Researcher: This site on PhoU, a phosphate-specific transport system accessory protein from Actinomycetes, mixes greasy helical surface with arginines and acids. How can a small binder cover the one while satisfying the other?

The target is MREIFKQEMQELATGLVTMADHVATAIEKADQSLRERDLQLAEEVIDADDRIDELERQIDDLGISLLARQQPVATDLRIVVSGLRLSATLERMGDLARHVAYVARGRYPEHALTGRMRDVVSEMGAQAVKVGQQVYELLKTHDLSLAAVVEAEDDVLDRLHRESFQVLLDEDESLTRQQVVDAVLLGRYLERFGDHGVSVARRISYLVTGDTANAVHVPMSQDQPGQTSERLG

The starting minibinder is MSEAEQRRLYRALLRMFIDALRNGDDEVSDEALRGVLEQLLIVDPDLLRRLLRAFADGDDEELRRIYEWAKQQ

Predicted starting complex, target first:
């Protein structure tokens, strides 16, 4: 039983890292497909989302098995519950990347956006790609200083998202209805992607430290020992 | 569909749009959000401008007023 538990916990951790790799790849390709009008990349993102969904299902099954058969307590329970929540968050991030790719595919061979609106959405895309790469590295390393960086940049996509609405207002007579729709949806997808990335960082900080209240202000060592006392976020 | 039924549908869609953008609510499908936005662009572009300005400015009070107006109808 102890041997099976350790094996299943390792499978959980490996599955999450693999999911995050797919998510980081998905947002990178989705952003590139939009910027470069690359139909093939857009199709690759859309087709690859099935893999992210399958990984989530495998992690869910594994987490249920861990909870039902191993009856984890304290730190181990915290790890399994966090793993299930991380899996759901990563699946949402993959789905948001897929929707960016849908816009790119739907407008091919045209650019979805032009002018100032394209510039703002490109900045949002670059930040989302950065977040996806940081989430992947964070899940590999549990680096609390990286988690603190991700959380500290929480407002970047929110500010850009608000700026995108200002550009829509400034440019409204020069934009087509399709461009307005695409700008609003792309802004939402990219902001939500970043917000989910911050949620990942907070969850990792909770997992390592057991203290969600301090995750933004205090970098924690990755070698922090497991805790026997209960901490609820 | 009667005019009264059309107004009720429009206002329900308006509330869904505000919820989707304000709260990051994933319960609203992307196809529903696209449809609401397309309807607002056709039917009431001035209201859409008010919403975009309220979002741009972080004017939560204005968003709340529009939401409550739509809720009461």
């Amino acid at each position: 039983m102890r041997e099976i538990f350790k094996q299943e916990m390792q499978e959980l951790a490996t599955g999450l890292v693999t999911m995050a790799d797919h998510v980081a790849t998905a947002i990178e390709k989705a952003d590139q497909s939009l910027r470069e009008r690359d139909l093939q990349l857009a199709e690759e993102v859309i087709d690859a989302d099935d893999r992210i969904d399958e990984l989530e299902r495998q992690i869910d099954d594994l987490g249920i098995s861990l909870l039902a058969r191993q009856q984890p307590v304290a730190t181990d329970l915290r790890i399994v519950v966090s793993g299930l929540r991380l899996s759901a968050t990563l699946e949402r991030m993959g789905d948001l990347a897929r929707h960016v790719a849908y816009v790119a595919r739907g407008r091919y061979p045209e650019h979805a956006l032009t002018g100032r609106m394209r510039d703002v959405v490109s900045e949002m895309g670059a930040q989302a790609v950065k977040v996806g790469q940081q989430v992947y590295e964070l899940l590999k390393t549990h680096d609390l200083s990286l988690a603190a960086v991700v959380e500290a940049e929480d407002d970047v996509l929110d500010r850009l998202h608000r700026e995108s609405f200002q550009v829509l207002l400034d440019e409204d007579e020069s934009l087509t209805r399709q461009q307005v729709v695409d700008a609003v949806l792309l802004g939402r997808y990219l902001e939500r992607f970043g917000d989910h990335g911050v949620s990942v960082a907070r969850r990792i900080s909770y997992l390592v430290t057991g203290d969600t209240a301090n995750a933004v202000h205090v970098p924690m060592s990755q070698d922090q020992p497991g805790q026997t006392s209960e901490r609820l976020g | 569909m009667s005019e009264a039924e059309q107004r009720r549908l429009y206002r329900a869609l308006l509330r869904m749009f505000i919820d989707a953008l304000r709260n990051g609510d994933d319960e609203v499908s992307d196809e529903a959000l696209r449809g609401v936005l397309e309807q607002l662009l056709i039917v009431d572009p001035d209201l859409l401008r008010r919403l975009l300005r309220a979002f741009a400015d972080g004017d939560d009070e204005e968003l709340r007023r529009i939401y409550e107006w739509a809720k009461q109808q």

Modeller: All structures and binding effects here are predictions from modelled interfaces, not measurements. The binder has 73 residues, so higher numbers belong to the target. Each design is compared with the template, the best design so far.

Researcher: What does Arg34→Glu/Leu52→Gln/Ala56→Met do to the starting binder?

Modeller: Predicted affinity is much lower, and no reliable binding position emerges. In the template, Arg34 pairs with target Asp182, Leu52 lies against Phe165, Leu168 and Leu169, and Ala56 meets Phe165 and Gln166. Facing an acid with an acid, putting an amide on greasy surface and enlarging a small residue could each hurt.

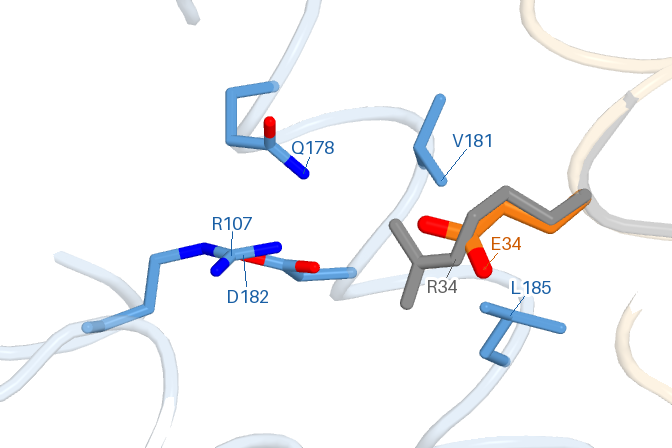
Arg34→Glu near Arg107, Asp182 and Leu185, with the old side chain gray, the new one orange and target residues blue. These views use one predicted model apiece and draw its polar contacts as dashes; the discussion ignores those that don't recur across predictions.

Researcher: And Gln72→Arg?

Modeller: Predicted affinity is essentially unchanged. Neither side chain keeps contact with the target from this spot near the binder's end. The template stays.

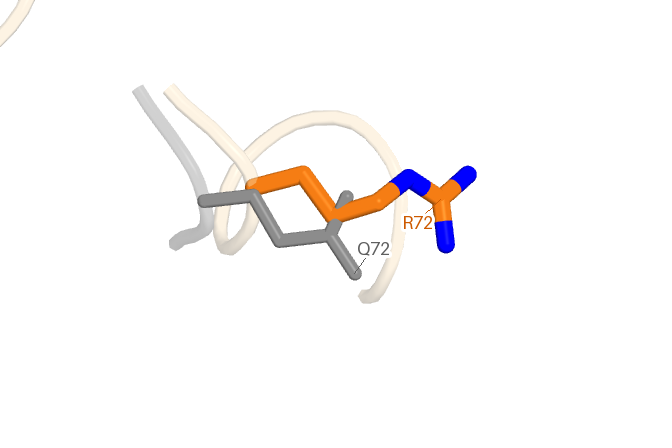
Gln72→Arg, with no target residue close enough to draw.

Researcher: What about Asp30→Ser/Leu52→Phe?

Modeller: This design has higher predicted affinity and becomes the template. In helix 3, Phe52 keeps the leucine's partners and also reaches target Val180 and Val184. In helix 2, Ser30 gives up a salt bridge with Arg188, but removes a negative charge near Asp95 and hydrogen-bonds to Tyr189. Fuller packing and less repulsion may both contribute.

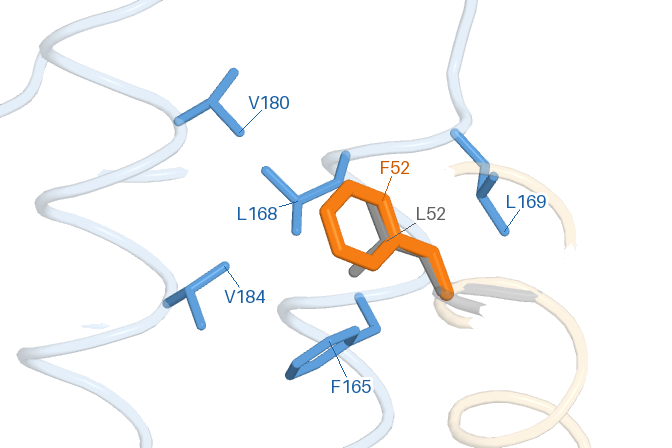
Leu52→Phe among Phe165, Leu168, Leu169, Val180 and Val184.

Researcher: How does Leu41→Pro/Arg53→Asn fare?

Modeller: Far lower predicted affinity, with no dependable placement on the target, so it is dropped. Leu41 normally rests on Arg177 and Val180, and Arg53 on Leu169. Proline lacks a backbone NH and may disrupt helix 2, while asparagine offers less nonpolar length than arginine.

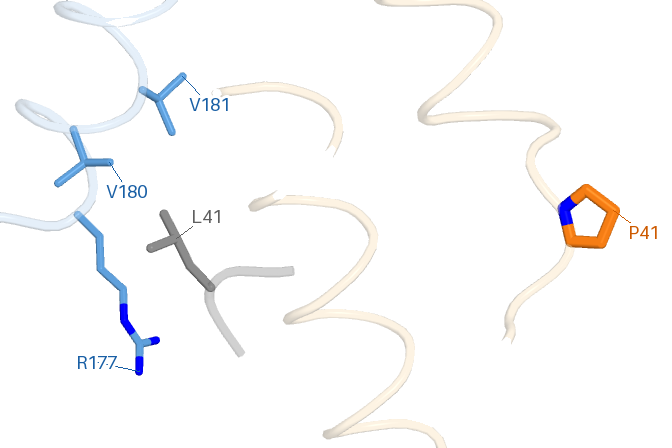
Leu41→Pro near Arg177, Val180 and Val181, with the variant overlaid on the earlier pose.

Researcher: What happens with Arg15→Ala?

Modeller: Predicted affinity is higher, and the mutation is carried forward. Neither residue at this helix 1 position steadily touches the target, and Phe55 actually loses contact with His161 and Arg162. The contacts don't explain the gain.

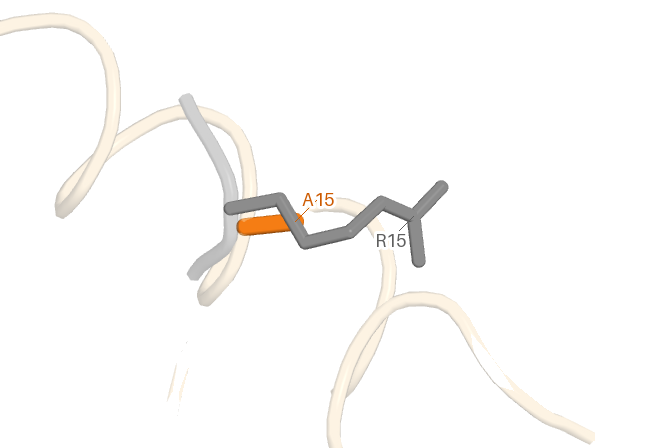
Arg15→Ala, with no target residue near enough to show.

Researcher: And Arg34→His?

Modeller: Predicted affinity is lower, so arginine stays. Histidine still lies against target Val181 and Leu185, but the salt bridge with Asp182 disappears. Being shorter and mostly neutral, it also avoids the like charge of Arg107, which apparently doesn't compensate.

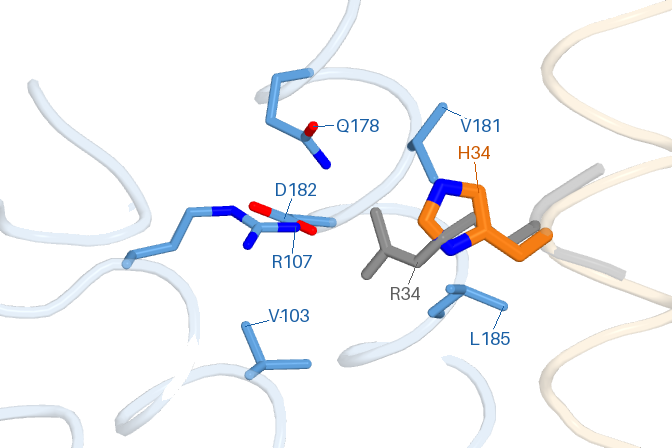
Arg34→His beside Arg107, Val181, Asp182 and Leu185.

Researcher: What does Ile42→Glu bring?

Modeller: No real change in predicted affinity. Isoleucine only grazes target Arg177, whereas glutamate forms a salt bridge with it. An exposed ion pair may only repay the cost of displacing water. The template keeps Ile42.

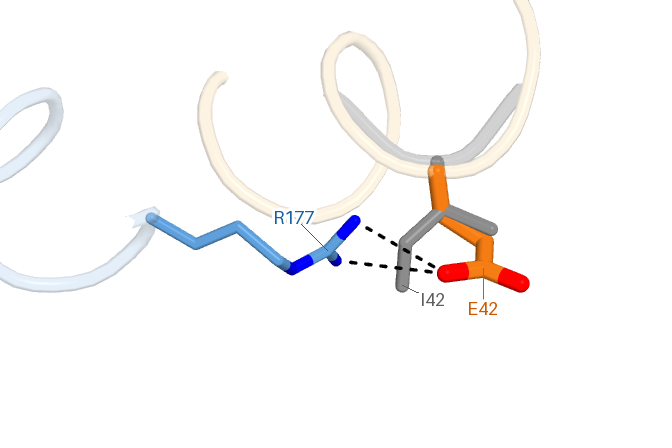
Ile42→Glu next to Arg177.

Researcher: How about Gln39→Ala/Phe52→Leu/Leu63→Ile?

Modeller: The design is set aside with lower predicted affinity. Positions 39 and 63 make no lasting target contact, before or after. Leu52 holds Phe165 and Leu169 but loses Leu168, Val180 and Val184, while binder Arg49 trades its hydrogen bond to Leu169's backbone for a salt bridge with Asp172. Thinner packing is the likeliest cause, though it isn't isolated.

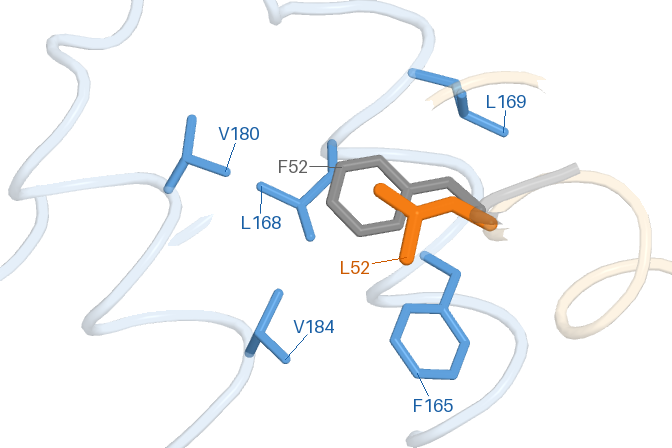
Phe52→Leu facing Phe165, Leu168, Leu169, Val180 and Val184.

Researcher: And Phe52→Val/Arg53→Met?

Modeller: Predicted affinity is much lower, and the binder's position is too uncertain to give new contacts. Valine is probably too short to span the patch that Phe52 covers, and its branching suits helices poorly. Replacing Arg53, which rests on target Leu169, may contribute too. Neither is kept.

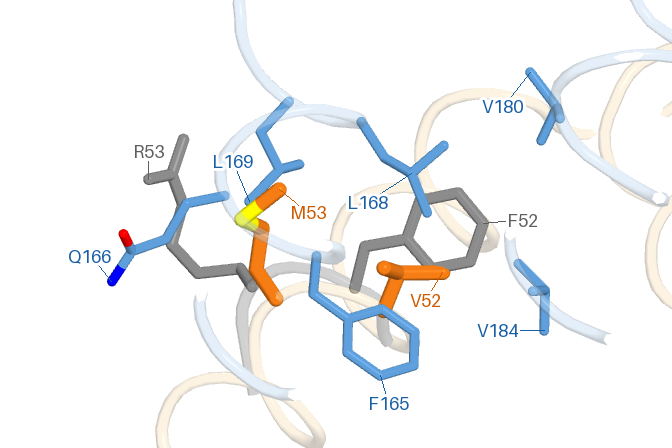
Phe52→Val/Arg53→Met near Phe165, Leu169 and Val184, with the variant superimposed on the earlier pose.

Researcher: What comes of Leu33→Ile/Arg34→Met/Ala56→His?

Modeller: A far lower predicted affinity, leaving the template in place. Ile33 retains target Leu185 and Arg188, but Met34 loses Asp182 and Leu185, keeping only Val181. His56 gives up Phe165 and gains a backbone hydrogen bond with Arg162. Binder Ser30 also leaves His99, and Leu37 leaves Leu185, suggesting that helix 2 sits less snugly.

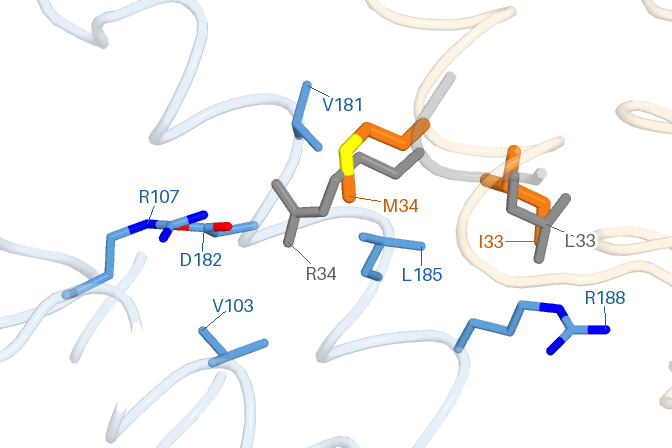
Arg34→Met/Leu33→Ile by Val181, Asp182, Leu185 and Arg188.

Researcher: What about Phe52→Tyr/Phe55→Tyr?

Modeller: Predicted affinity comes out lower, so both phenylalanines remain. Tyr55 adds target His161 and Arg162 to its contact with Phe165, but Tyr52 no longer reaches Val180 or Val184. Its hydroxyl may be unwelcome beside those valines. The Arg34 salt bridge to Asp182 also goes, so the cause is uncertain.

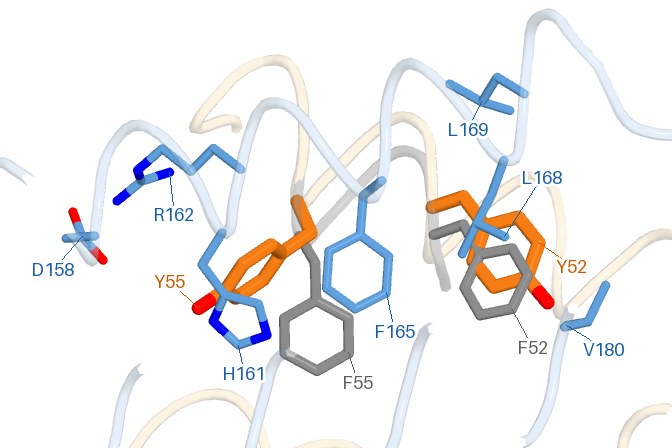
Phe52→Tyr/Phe55→Tyr around His161, Arg162, Phe165, Leu169 and Val180.

Researcher: And Leu13→Ser/Gly24→Lys/Asp25→Asn?

Modeller: Predicted affinity is higher, making this the template. In the loop after helix 1, Gly24 offered only a backbone hydrogen bond with target Arg192. Lys24 lies along that arginine, despite their like charges, and forms salt bridges with Asp158 and Glu191. Asn25 preserves a backbone hydrogen bond with Arg188, and binder Val28 gains one. Position 13 stays off the interface. The lysine's pairing plausibly helps, but the three mutations share the credit.

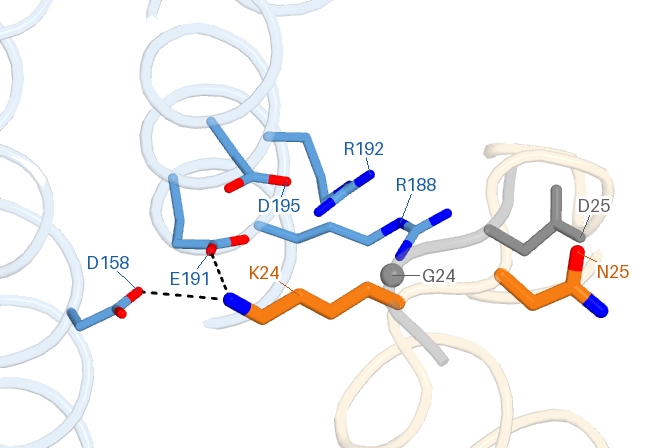
Gly24→Lys/Asp25→Asn near Asp158, Arg188, Glu191 and Arg192.

Researcher: What is the effect of Leu21→Ile/Leu40→Met?

Modeller: Predicted affinity stays about level, and the template stands. Ile21 keeps the leucine's contact with target Arg188 and adds Phe165, while binder Asp26 slips off Arg92. Position 40 has no regular target partner either way. These similar nonpolar side chains seem tolerated.

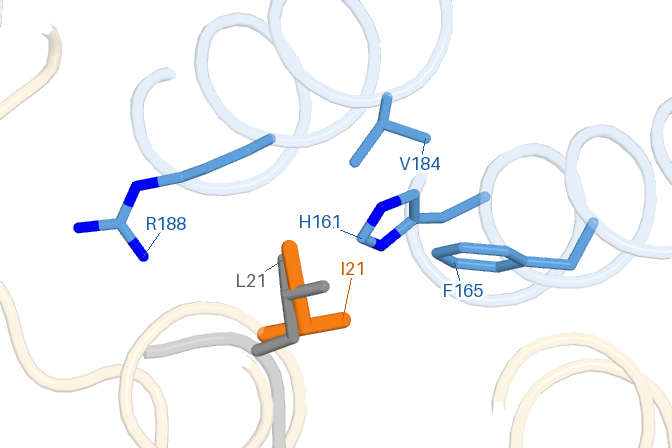
Leu21→Ile near Phe165, Val184 and Arg188.

Researcher: How does Asn25→Tyr/Asp26→Val/Arg49→Met compare?

Modeller: Its predicted affinity is lower, and it is discarded. Tyr25 loses the backbone bond with target Arg188, which Val26 picks up. But valine cannot replace Asp26's salt bridge with Arg192 or hydrogen bond with His196, and it leaves Arg92. Met49 still touches Leu169 without bonding to its backbone. Together, the lost polar partnerships probably account for the decline.

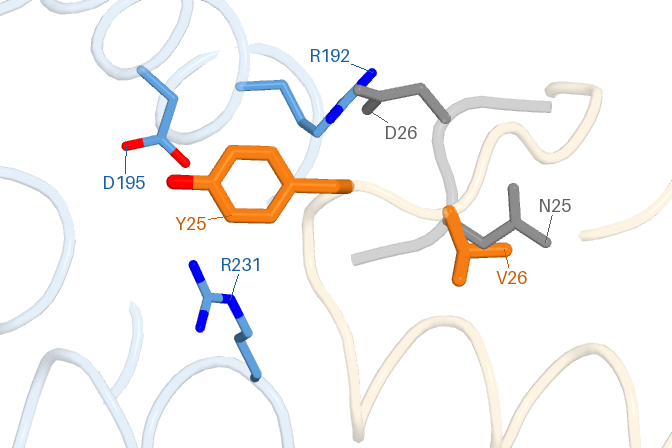
Asp26→Val/Asn25→Tyr near Arg192, Asp195 and Arg231, with the old binder overlaid on the new pose.

Researcher: And Leu21→Asp?

Modeller: Lower predicted affinity, so leucine stays. Asp21 replaces packing against target Arg188 with a salt bridge. However, binder Ala20 and Val28 lose their backbone bonds with that arginine, and Lys24 loses Asp158. The new ion pair seems to unsettle a more valuable network.

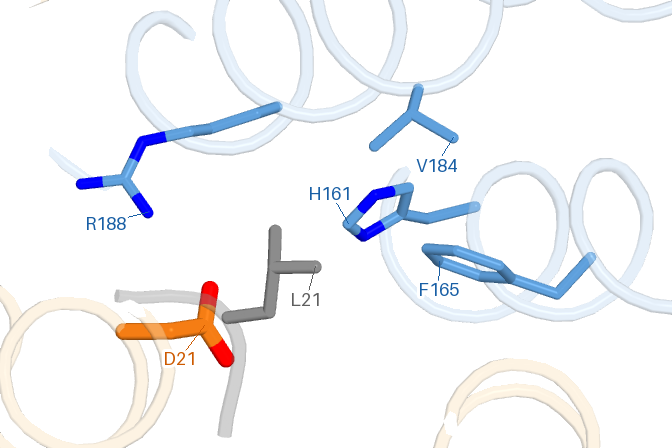
Leu21→Asp near Phe165, Val184 and Arg188.

Researcher: What about Ala20→Gln/Arg53→Leu?

Modeller: Predicted affinity is far lower, and neither mutation is retained. Gln20 keeps the backbone bond with target Arg188 and adds a side-chain one, but binder Leu21 and Val28 lose their hold on that residue. Leu53 touches Leu169 as arginine did. The Arg188 network may be disturbed, though the contacts don't fully explain so large a loss.

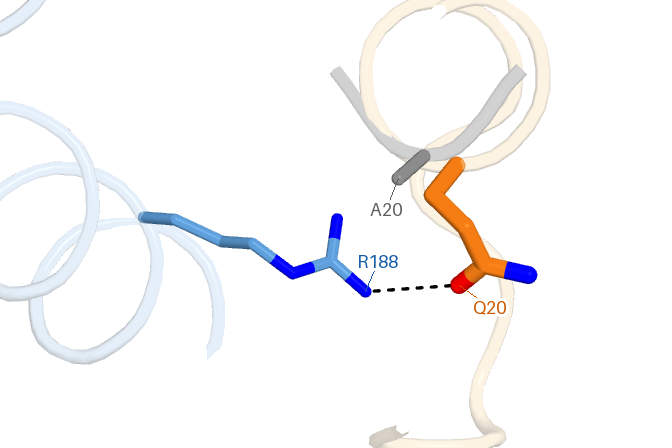
Ala20→Gln beside Arg188.

Researcher: How does Phe55→Gln do?

Modeller: Predicted affinity is much the same. Glutamine still leans on target Phe165, and although some contacts around Arg188 shift, the ring seems dispensable here. The template is unchanged.

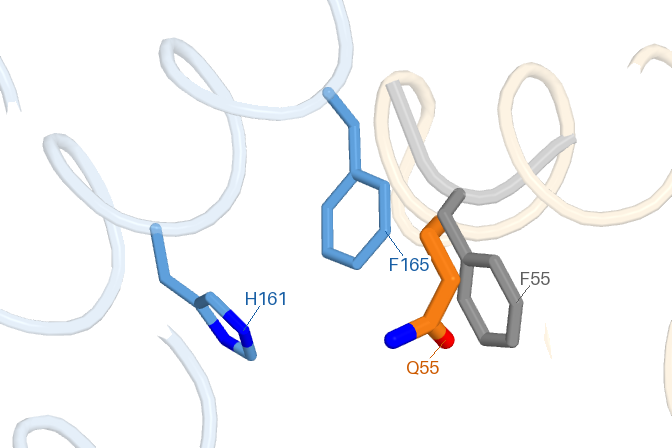
Phe55→Gln next to His161 and Phe165.

Researcher: And Ser30→Tyr/Leu33→Gln?

Modeller: Predicted affinity is lower, so the template holds. Tyr30 spreads onto target Leu96 and Arg188 but forfeits serine's hydrogen bonds with His99 and Tyr189. Gln33 bonds to Arg188 and abandons Leu185, which binder Leu37 also loses. The added contacts apparently don't repay the lost hydrogen bonds and nonpolar cover.

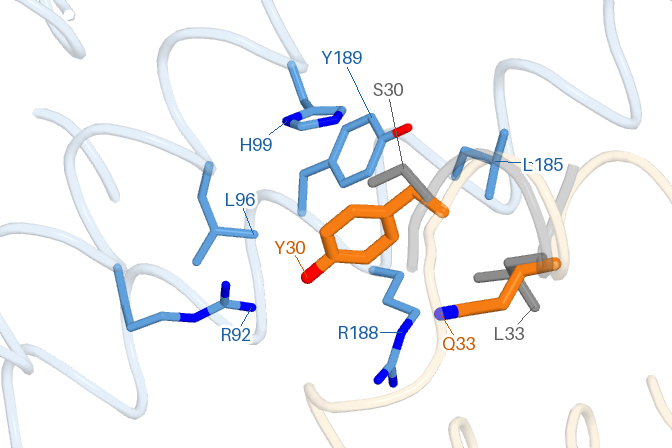
Ser30→Tyr/Leu33→Gln among Leu96, His99, Leu185, Arg188 and Tyr189.

Researcher: Which design is best overall?

Modeller: The one carrying Leu13→Ser/Arg15→Ala/Gly24→Lys/Asp25→Asn/Asp30→Ser/Leu52→Phe. Its predicted affinity is far higher than the starting binder's, and its interface is confidently modelled.

Its sequence is MSEAEQRRLYRASLAMFIDALRNKNDEVSSEALRGVLEQLLIVDPDLLRRLFRAFADGDDEELRRIYEWAKQQ

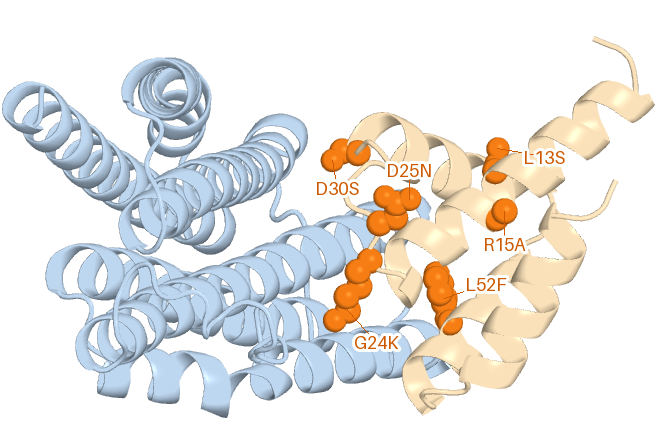
The whole final complex, with the target pale blue, the binder pale orange and side chains that differ from the start as orange spheres.

Researcher: So what does this target want from a binder?

Modeller: The predictions favor phenylalanine at binder position 52, spanning target Phe165, Leu168, Leu169, Val180 and Val184, with leucines at 33, 37 and 41 covering the surface from Arg177 to Leu185. On the polar side, they favor Lys24 between Asp158 and Glu191, Asp26 by Arg192 and His196, and small, neutral Ser30 by His99 and Tyr189. Target Arg188 appears best held by backbone bonds from positions 20, 25 and 28, with a nonpolar residue at 21. Arginine is preferred at 34, although its Asp182 salt bridge is absent from the final model. Position 55 is more forgiving.

Designs fare worse in the predictions with smaller or more polar residues at 52, proline at 41, larger residues at 20 or 56, or replacements for Arg53, though all those changes come with other mutations. Avoid adding a salt bridge at the expense of existing packing and backbone bonds.